Student: The binder covers a surface of strands, loops and a helix edge, where acidic side chains lie among aromatic ones. It belongs to the lipoyl-binding domain of the Mycobacterium tuberculosis glycine cleavage system H protein. The binder is an antibody Fv, numbered sequentially along each chain.

Target: TVRVGITDYAQSALGDVVFVQLPVIGTAVTAGETFGEVESTKSVSDLYAPISGKVSEVNSDLDGTPQLVNSDPYGAGWLLDIQ

Starting binder: VH: QVQLVQSGAEVKKPGSSVKVSCKASGYTFTNYRISWVRQAPGQGLEYLGYIRFYNLVANYNDKFKGRVTITADKSTSTAYMELSSLRSEDTAVYYCARSLIMGPLGLFDVWGQGTMVTVSS VL: DVVMTQSPLSLPVTLGQPASISCRSSQSVQDIYGLYTLYWFQQRPGQSPRRLIYKVSNRFSGVPDRFSGSGSGTDFTLKISRVEAEDVGVYYCMQGLFLIRTFGQGTKLEIK

A model of the two together, with the target as the first chain:
Amino acid sequence: TVRVGITDYAQSALGDVVFVQLPVIGTAVTAGETFGEVESTKSVSDLYAPISGKVSEVNSDLDGTPQLVNSDPYGAGWLLDIQ
Amino acid sequence: QVQLVQSGAEVKKPGSSVKVSCKASGYTFTNYRISWVRQAPGQGLEYLGYIRFYNLVANYNDKFKGRVTITADKSTSTAYMELSSLRSEDTAVYYCARSLIMGPLGLFDVWGQGTMVTVSS
Amino acid sequence: DVVMTQSPLSLPVTLGQPASISCRSSQSVQDIYGLYTLYWFQQRPGQSPRRLIYKVSNRFSGVPDRFSGSGSGTDFTLKISRVEAEDVGVYYCMQGLFLIRTFGQGTKLEIK
Repeated sequence: TVRVGITDYAQSALGDVVFVQLPVIGTAVTAGETFGEVESTKSVSDLYAPISGKVSEVNSDLDGTPQLVNSDPYGAGWLLDIQ
Repeated sequence: QVQLVQSGAEVKKPGSSVKVSCKASGYTFTNYRISWVRQAPGQGLEYLGYIRFYNLVANYNDKFKGRVTITADKSTSTAYMELSSLRSEDTAVYYCARSLIMGPLGLFDVWGQGTMVTVSS
Repeated sequence: DVVMTQSPLSLPVTLGQPASISCRSSQSVQDIYGLYTLYWFQQRPGQSPRRLIYKVSNRFSGVPDRFSGSGSGTDFTLKISRVEAEDVGVYYCMQGLFLIRTFGQGTKLEIK
């Protein structure tokens, strides 16, 4: 199981995150292909899977508190788990 | 078959407002953006803004800030663009276009047929 | 604001010959992964715009392989290897990084 997030550098480059779209649990993802997107106040970026597998967990806190991606990118701002 | 069907052509006087509708039909996805793009006669494409259907949040090109309002009705799958304080330079074809939230392959995958808005005295 | 600048604005081409269209961005259009968010669109006379190329060089489904894209930094190019009659129209580049998209001015391709 691999926990996926974005780096501190990436969240800084994005600016204030206002929306994160993630797949549902059970979705198959493919290394190097998109699995979702992140939107800040100014920009949008696709999110790319680092490995292939199935989504086993999704961070539901990001629906209400997407700024966790900025404030705690390596902790509470995680995106999803891939098995 | 996925379609975006826009309301009919409009002729307006300067200082008035126009509201163009864009109805989505034939698709099952609910998480998408509707963008509005205009094209003056003989001119290029100009992006007005978009609305995210998921939470009905709209974002606007600052060039039109204060004059453009983008809304949507989820129950009818219809987006609306209203442009106020019309000027002759607002004469253009107004397009709506859909973007699915699935990476670059979903960007502007369906376009409406366009709505001609003519502003003249 | 990101300004996208195309050249030429008018491009008469002999049928069967190559065509090349340039697009320059006023600032970086790279996403957080370093990928360029540069798209190309085609608008045939009397029609809505149609997607051609995403992320600099990738063709959308149904786009003939005579269309190719390239570029890096702030300079990008659309090429048509052998122009056909159906290629007549206006071509636009667009940046997709910022929420408010910006298009180039358009390049009108005509058969001379």

Tutor: All structures and binding effects here are computed, and only experiments could confirm them. In the starting model, heavy-chain loops meet target F19, Q21, E37 and E39, while light-chain loops cover target A10, L14 and K42 through Y48. Each round is compared with the parent sequence, the best design so far.

Student: Do heavy-chain N59R and light-chain Y33T leave the target bound more firmly?

Tutor: No, about as firmly, by prediction. In CDR-H2, R59 turns a marginal contact with target E39 into a salt bridge and hydrogen-bonds to the target T41 backbone. In CDR-L1, T33 lies against target Y9 and Y48 but loses tyrosine's L47 contact and Y48 backbone bond. Gains and losses may cancel.

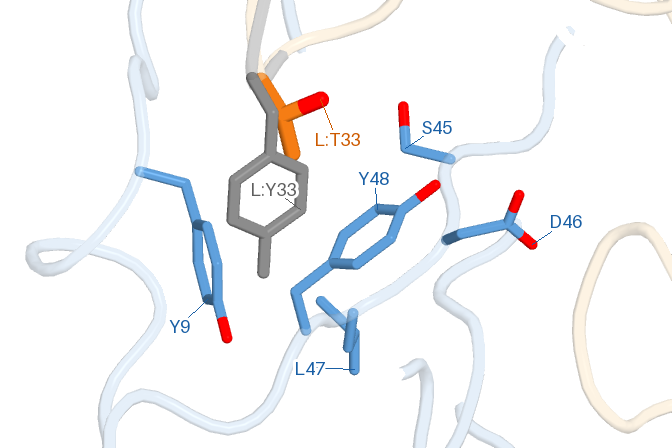
Light-chain Y33T near target Y9, L47 and Y48, with the old side chain gray, the new orange and target residues blue. Dashes in these pictures mark polar contacts in a single prediction; the text goes by what most predictions agree on, which may be fewer bonds.

Student: What happens to affinity with heavy-chain P104S and light-chain I32F?

Tutor: Predicted affinity holds steady. In CDR-H3, serine hydrogen-bonds to target D46, which proline only grazes. Phenylalanine covers target A10, L14 and S45 just as isoleucine does, so its bulk finds no new partner.

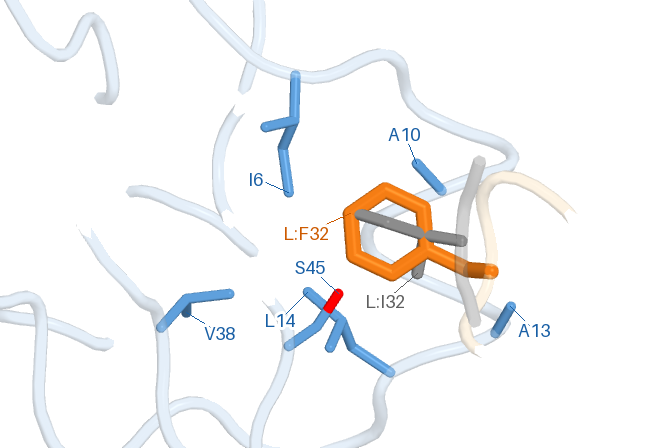
Light-chain I32F near target A10, L14 and S45.

Student: Do heavy-chain I101M and M102L leave binding intact?

Tutor: Yes, and predicted binding improves, so both carry forward. In CDR-H3, M101 rests against target F19 and Q21, where isoleucine meets Q21 and E37. L102 turns a faint contact with target T34 into a backbone hydrogen bond. Flexible methionine may suit the aromatic ring, though neither edit can be credited alone.

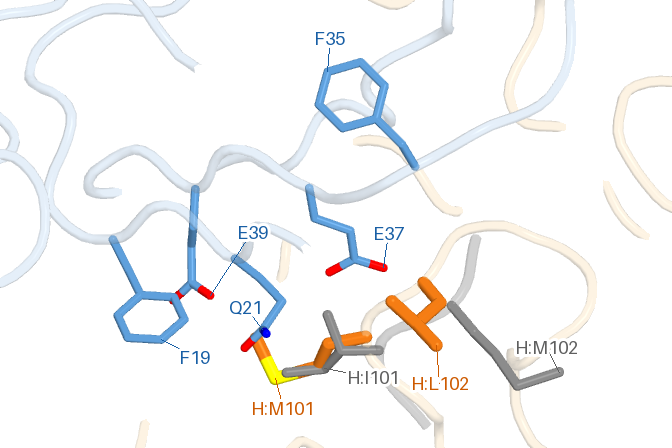
Heavy-chain I101M and M102L near target F19, Q21 and E37.

Student: Imagine the parent sequence with heavy-chain P104S and F108L. How does affinity compare?

Tutor: It is predicted to be lower. Serine trades proline's packing against target T34 for hydrogen bonds to D46, while position 108 has no stable target contact either way. Heavy-chain Y54 also loses its hydrogen bond to target D63, which may contribute.

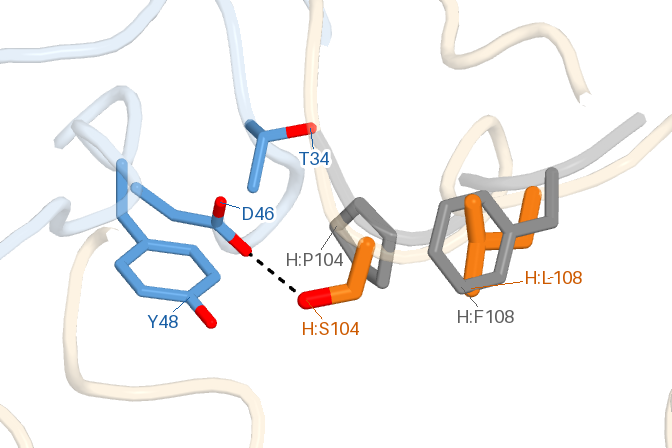
Heavy-chain P104S and F108L, shown with target T34, D46 and Y48.

Student: After heavy-chain Y54K and P104S, does the binder attach better?

Tutor: No, about as before in the model. In CDR-H2, lysine keeps tyrosine's contact with target F19 and replaces its D63 hydrogen bond with a salt bridge. Serine again bonds to target D46, but light-chain K55 loses its salt bridge there, possibly offsetting the gains.

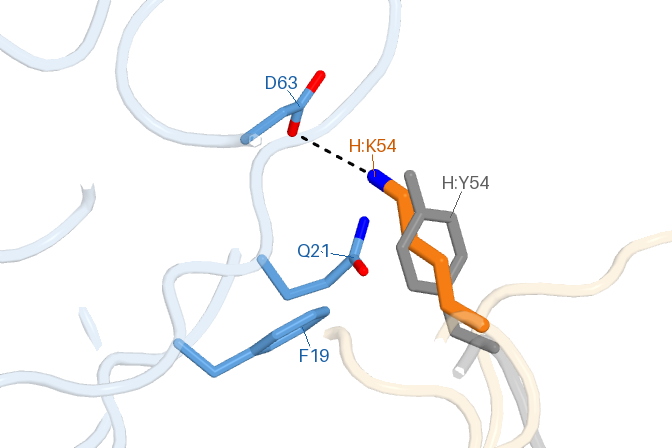
Heavy-chain Y54K near target F19, Q21 and D63.

Student: Is the target held more firmly with heavy-chain Y54K and N55D plus light-chain L35I?

Tutor: Yes, slightly more firmly by prediction, and all three enter the parent sequence. K54 stays against target F19 but lacks tyrosine's D63 bond. D55 settles against that same ring, which asparagine only brushes, and I35 keeps leucine's contact with target Y48. Fuller coverage of target F19 may help, but no edit is isolated.

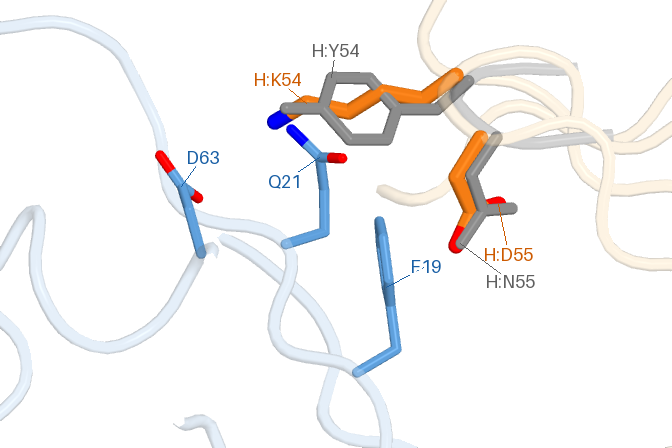
Heavy-chain Y54K and N55D near target F19, Q21 and D63.

Student: What happens to affinity with heavy-chain R52Y and M101N plus light-chain L97I?

Tutor: Predicted affinity falls sharply. In the parent sequence, R52 forms a salt bridge with target E39, both R52 and M101 lie against target F19, and L97 pairs backbones with target V44. The variant cannot be placed reliably, so its contacts are unknown. Lost charge and nonpolar packing are plausible causes.

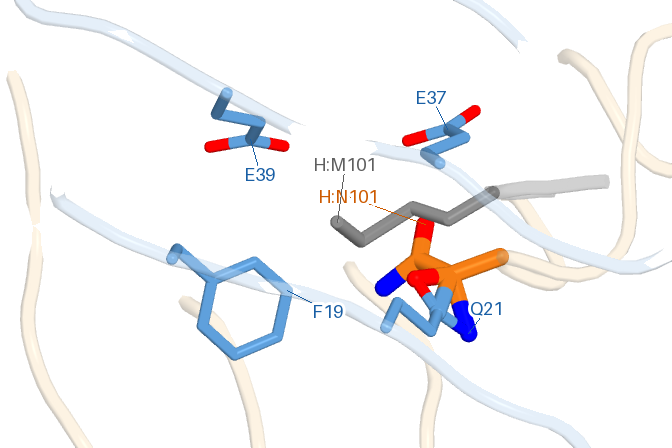
Heavy-chain M101N, shown with target F19, Q21, E37 and E39.

Student: Does light-chain K55V leave binding intact?

Tutor: Probably not; the prediction leans toward impaired binding. This CDR-L2 lysine only skims target Y48, and valine makes no lasting contact. Heavy-chain G103 loses a backbone bond to target E37. Positive charge near target D46 may matter, even without a steady salt bridge.

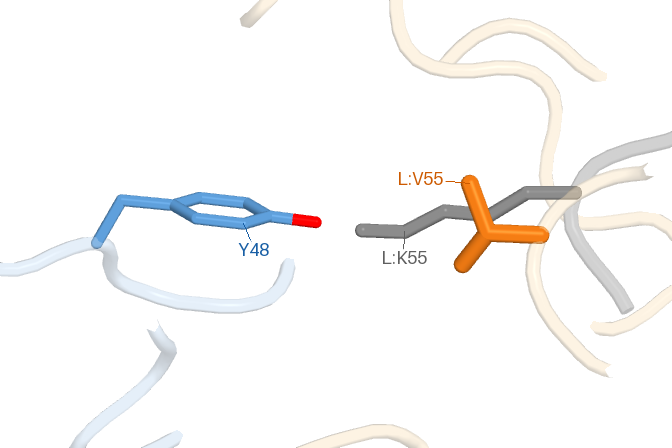
Light-chain K55V, shown with target Y48.

Student: Suppose only light-chain L99N is added. How does affinity compare?

Tutor: Computed affinity is slightly higher, and the edit is kept. In CDR-L3, leucine touches target E39, K42, S43 and V44. Asparagine retains the K42 and S43 contacts and the K42 backbone pairing, and adds a hydrogen bond to the target T41 backbone. That bond may narrowly repay the lost packing.

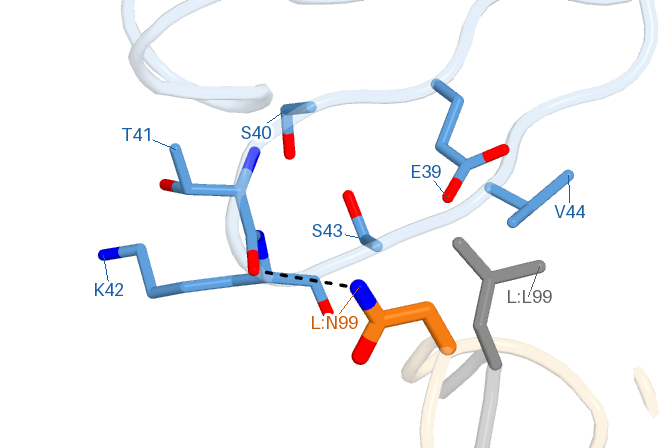
Light-chain L99N near target T41, K42 and S43.

Student: After light-chain I35L and N99L, does the binder attach better?

Tutor: No, modelled attachment is about as before. Either side chain at 35 meets target Y48. L99 gives up the target T41 bond and regains E39 and V44, suggesting that the two options at 99 are closely matched.

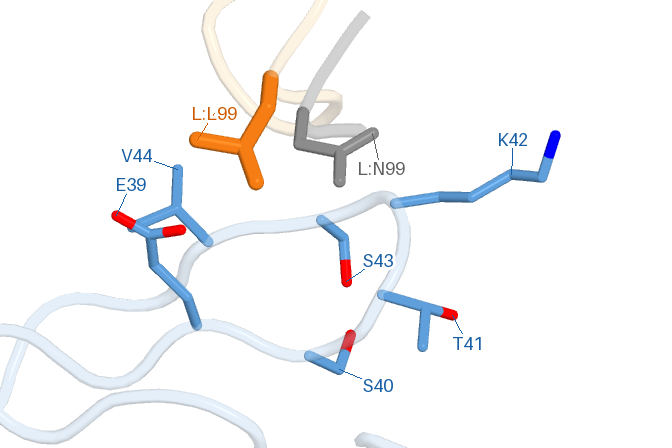
Light-chain N99L near target E39, T41 and V44.

Student: Do heavy-chain P104S and light-chain Q30M and N99L give a firmer hold?

Tutor: No, the expected hold is about equally firm. Serine adds hydrogen bonds to target D46, leucine swaps the target T41 bond for packing, and neither residue at 30 engages the target steadily. Heavy-chain Y50 loses its contacts with target E39, perhaps cancelling any gain.

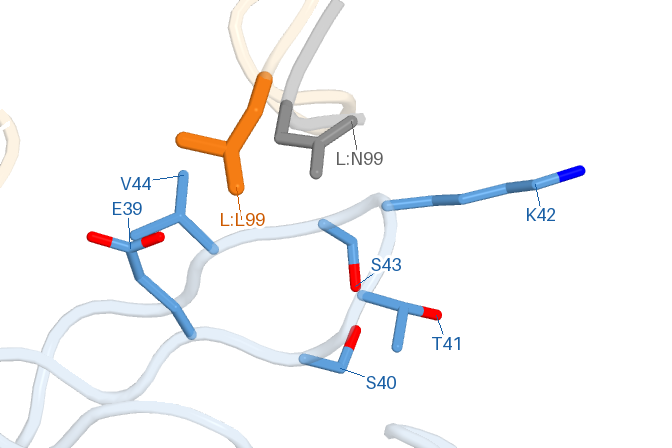
Light-chain N99L beside target E39 through V44.

Student: What happens to affinity with heavy-chain F108L alone?

Tutor: It holds steady in the prediction. Neither side chain has a stable target contact. This suggests that F108L alone does not explain the earlier drop alongside P104S, although the parent sequence has since changed.

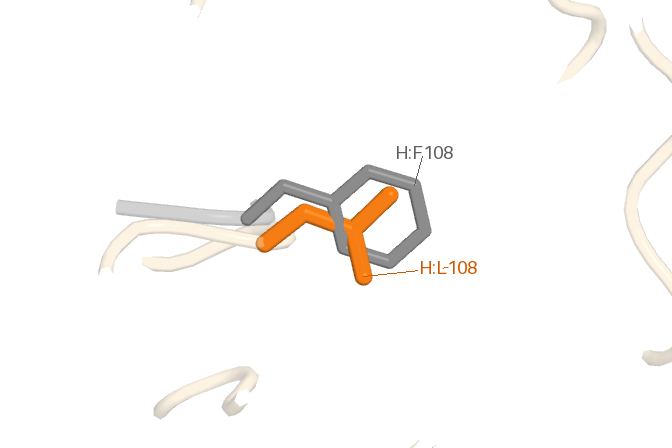
Heavy-chain F108L, with no target residue close enough to draw.

Student: Does light-chain T37D leave binding intact?

Tutor: Yes, predicted binding is essentially untouched. This CDR-L1 threonine has no steady partner, while aspartate puts a negative charge near target D46. Light-chain K55 regains its salt bridge to that residue, which may balance the repulsion.

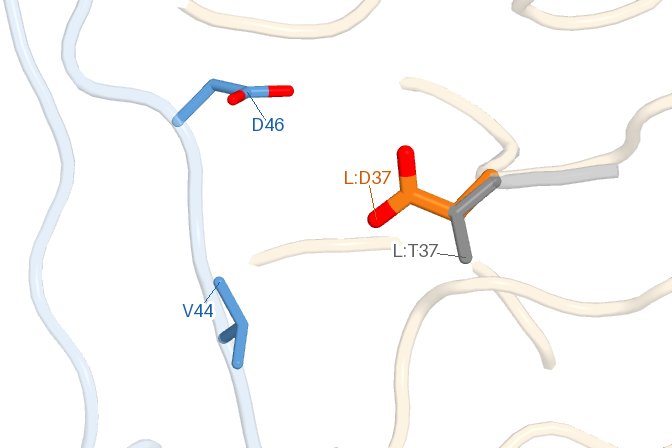
Light-chain T37D near target V44 and D46.

Student: Imagine a version differing only by light-chain G96F. How does its affinity compare?

Tutor: It is predicted to be far lower. This CDR-L3 glycine grazes target V44, and phenylalanine only brushes E37 and V44. Meanwhile, heavy-chain R33 loses packing against target V44, and heavy-chain R52 against target E39. The ring may crowd its neighbours, or the loop may need glycine's flexibility.

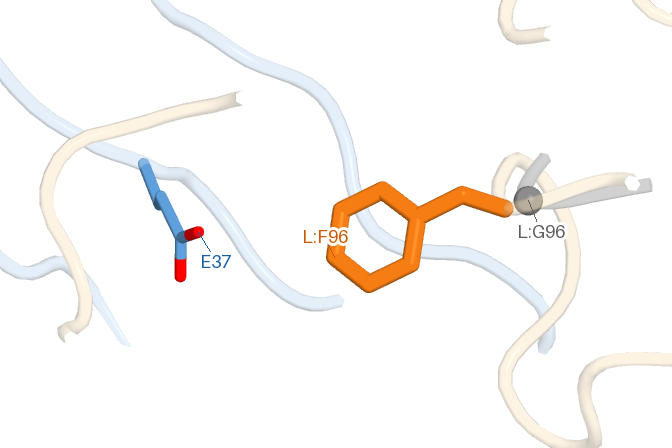
Light-chain G96F near target E37.

Student: After light-chain Y33L and R101L, does the binder attach better?

Tutor: No, far less well in the model. L33 keeps contact with target Y48 but loses L47 and the Y48 backbone bond. In CDR-L3, position 101 loses its faint contact with target V44, and light-chain L97 loses its backbone pairing there. Arginine may support that loop, but the two effects cannot be separated.

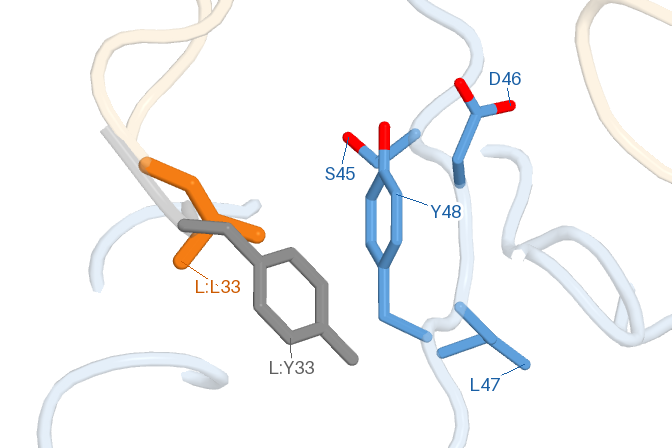
Light-chain Y33L near target L47 and Y48.

Student: Do heavy-chain P104S and light-chain N99L leave the target bound more firmly?

Tutor: No, about as firmly, by prediction. Serine bonds to target D46, which proline hardly reaches, and leucine exchanges the target T41 bond for packing. Heavy-chain Y50 again lets go of target E39, so the new bonds may simply replace others.

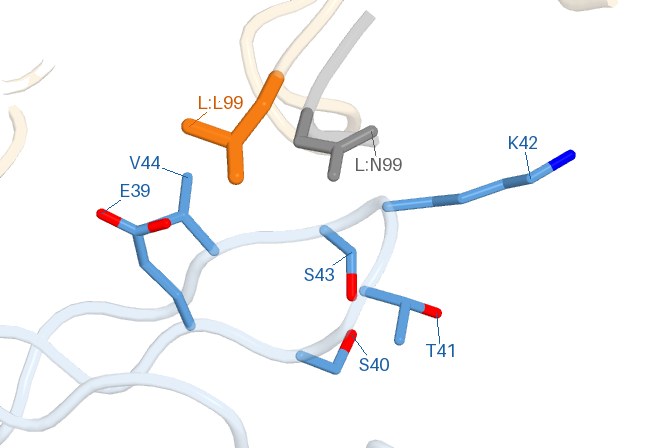
Light-chain N99L near target E39, T41, K42 and V44.

Student: Which design is best overall?

Tutor: The one carrying heavy-chain Y54K, N55D, I101M and M102L with light-chain L35I and L99N. It is predicted to bind far better than the start, with moderate confidence in its interface.

Its sequence: VH: QVQLVQSGAEVKKPGSSVKVSCKASGYTFTNYRISWVRQAPGQGLEYLGYIRFKDLVANYNDKFKGRVTITADKSTSTAYMELSSLRSEDTAVYYCARSLMLGPLGLFDVWGQGTMVTVSS VL: DVVMTQSPLSLPVTLGQPASISCRSSQSVQDIYGIYTLYWFQQRPGQSPRRLIYKVSNRFSGVPDRFSGSGSGTDFTLKISRVEAEDVGVYYCMQGLFNIRTFGQGTKLEIK

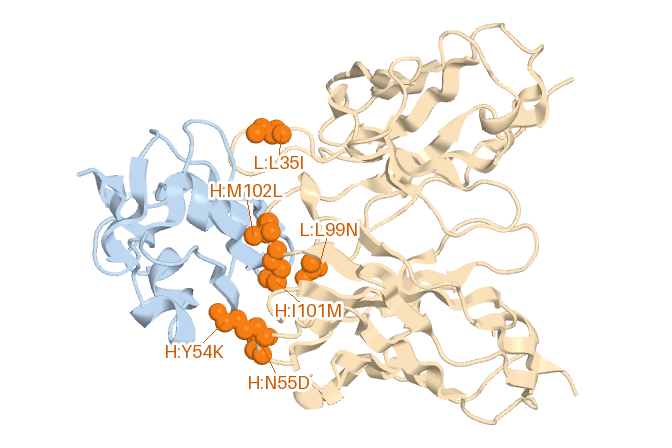
The final complex, with the target pale blue, the binder pale orange and side chains that differ from the start as orange spheres.

Student: What does this target want from a binder?

Tutor: The predictions favor positive charge facing target E37 and E39, supplied by heavy-chain R33 and R52, with a hydrogen bond from heavy-chain Y50. Around target F19 they favor side chains that can lie against the ring, at heavy-chain 52, 54, 55 and 101, while heavy-chain L102 makes a backbone bond to target T34.

On the light-chain side, they favor nonpolar packing at 32 and 35, tyrosine at 33 against target L47 and Y48, and backbone pairing from 97 and 99 to target V44 and K42. Asparagine has a slight edge at light-chain 99.

They disfavor bulk at light-chain G96 and, probably, losing light-chain K55. Large predicted losses also follow the joint replacement of heavy-chain R52, heavy-chain M101 and light-chain L97, or of light-chain Y33 and R101. Extra hydrogen bonds to target D46 bring no evident gain, so a new contact needs weighing against those lost around it.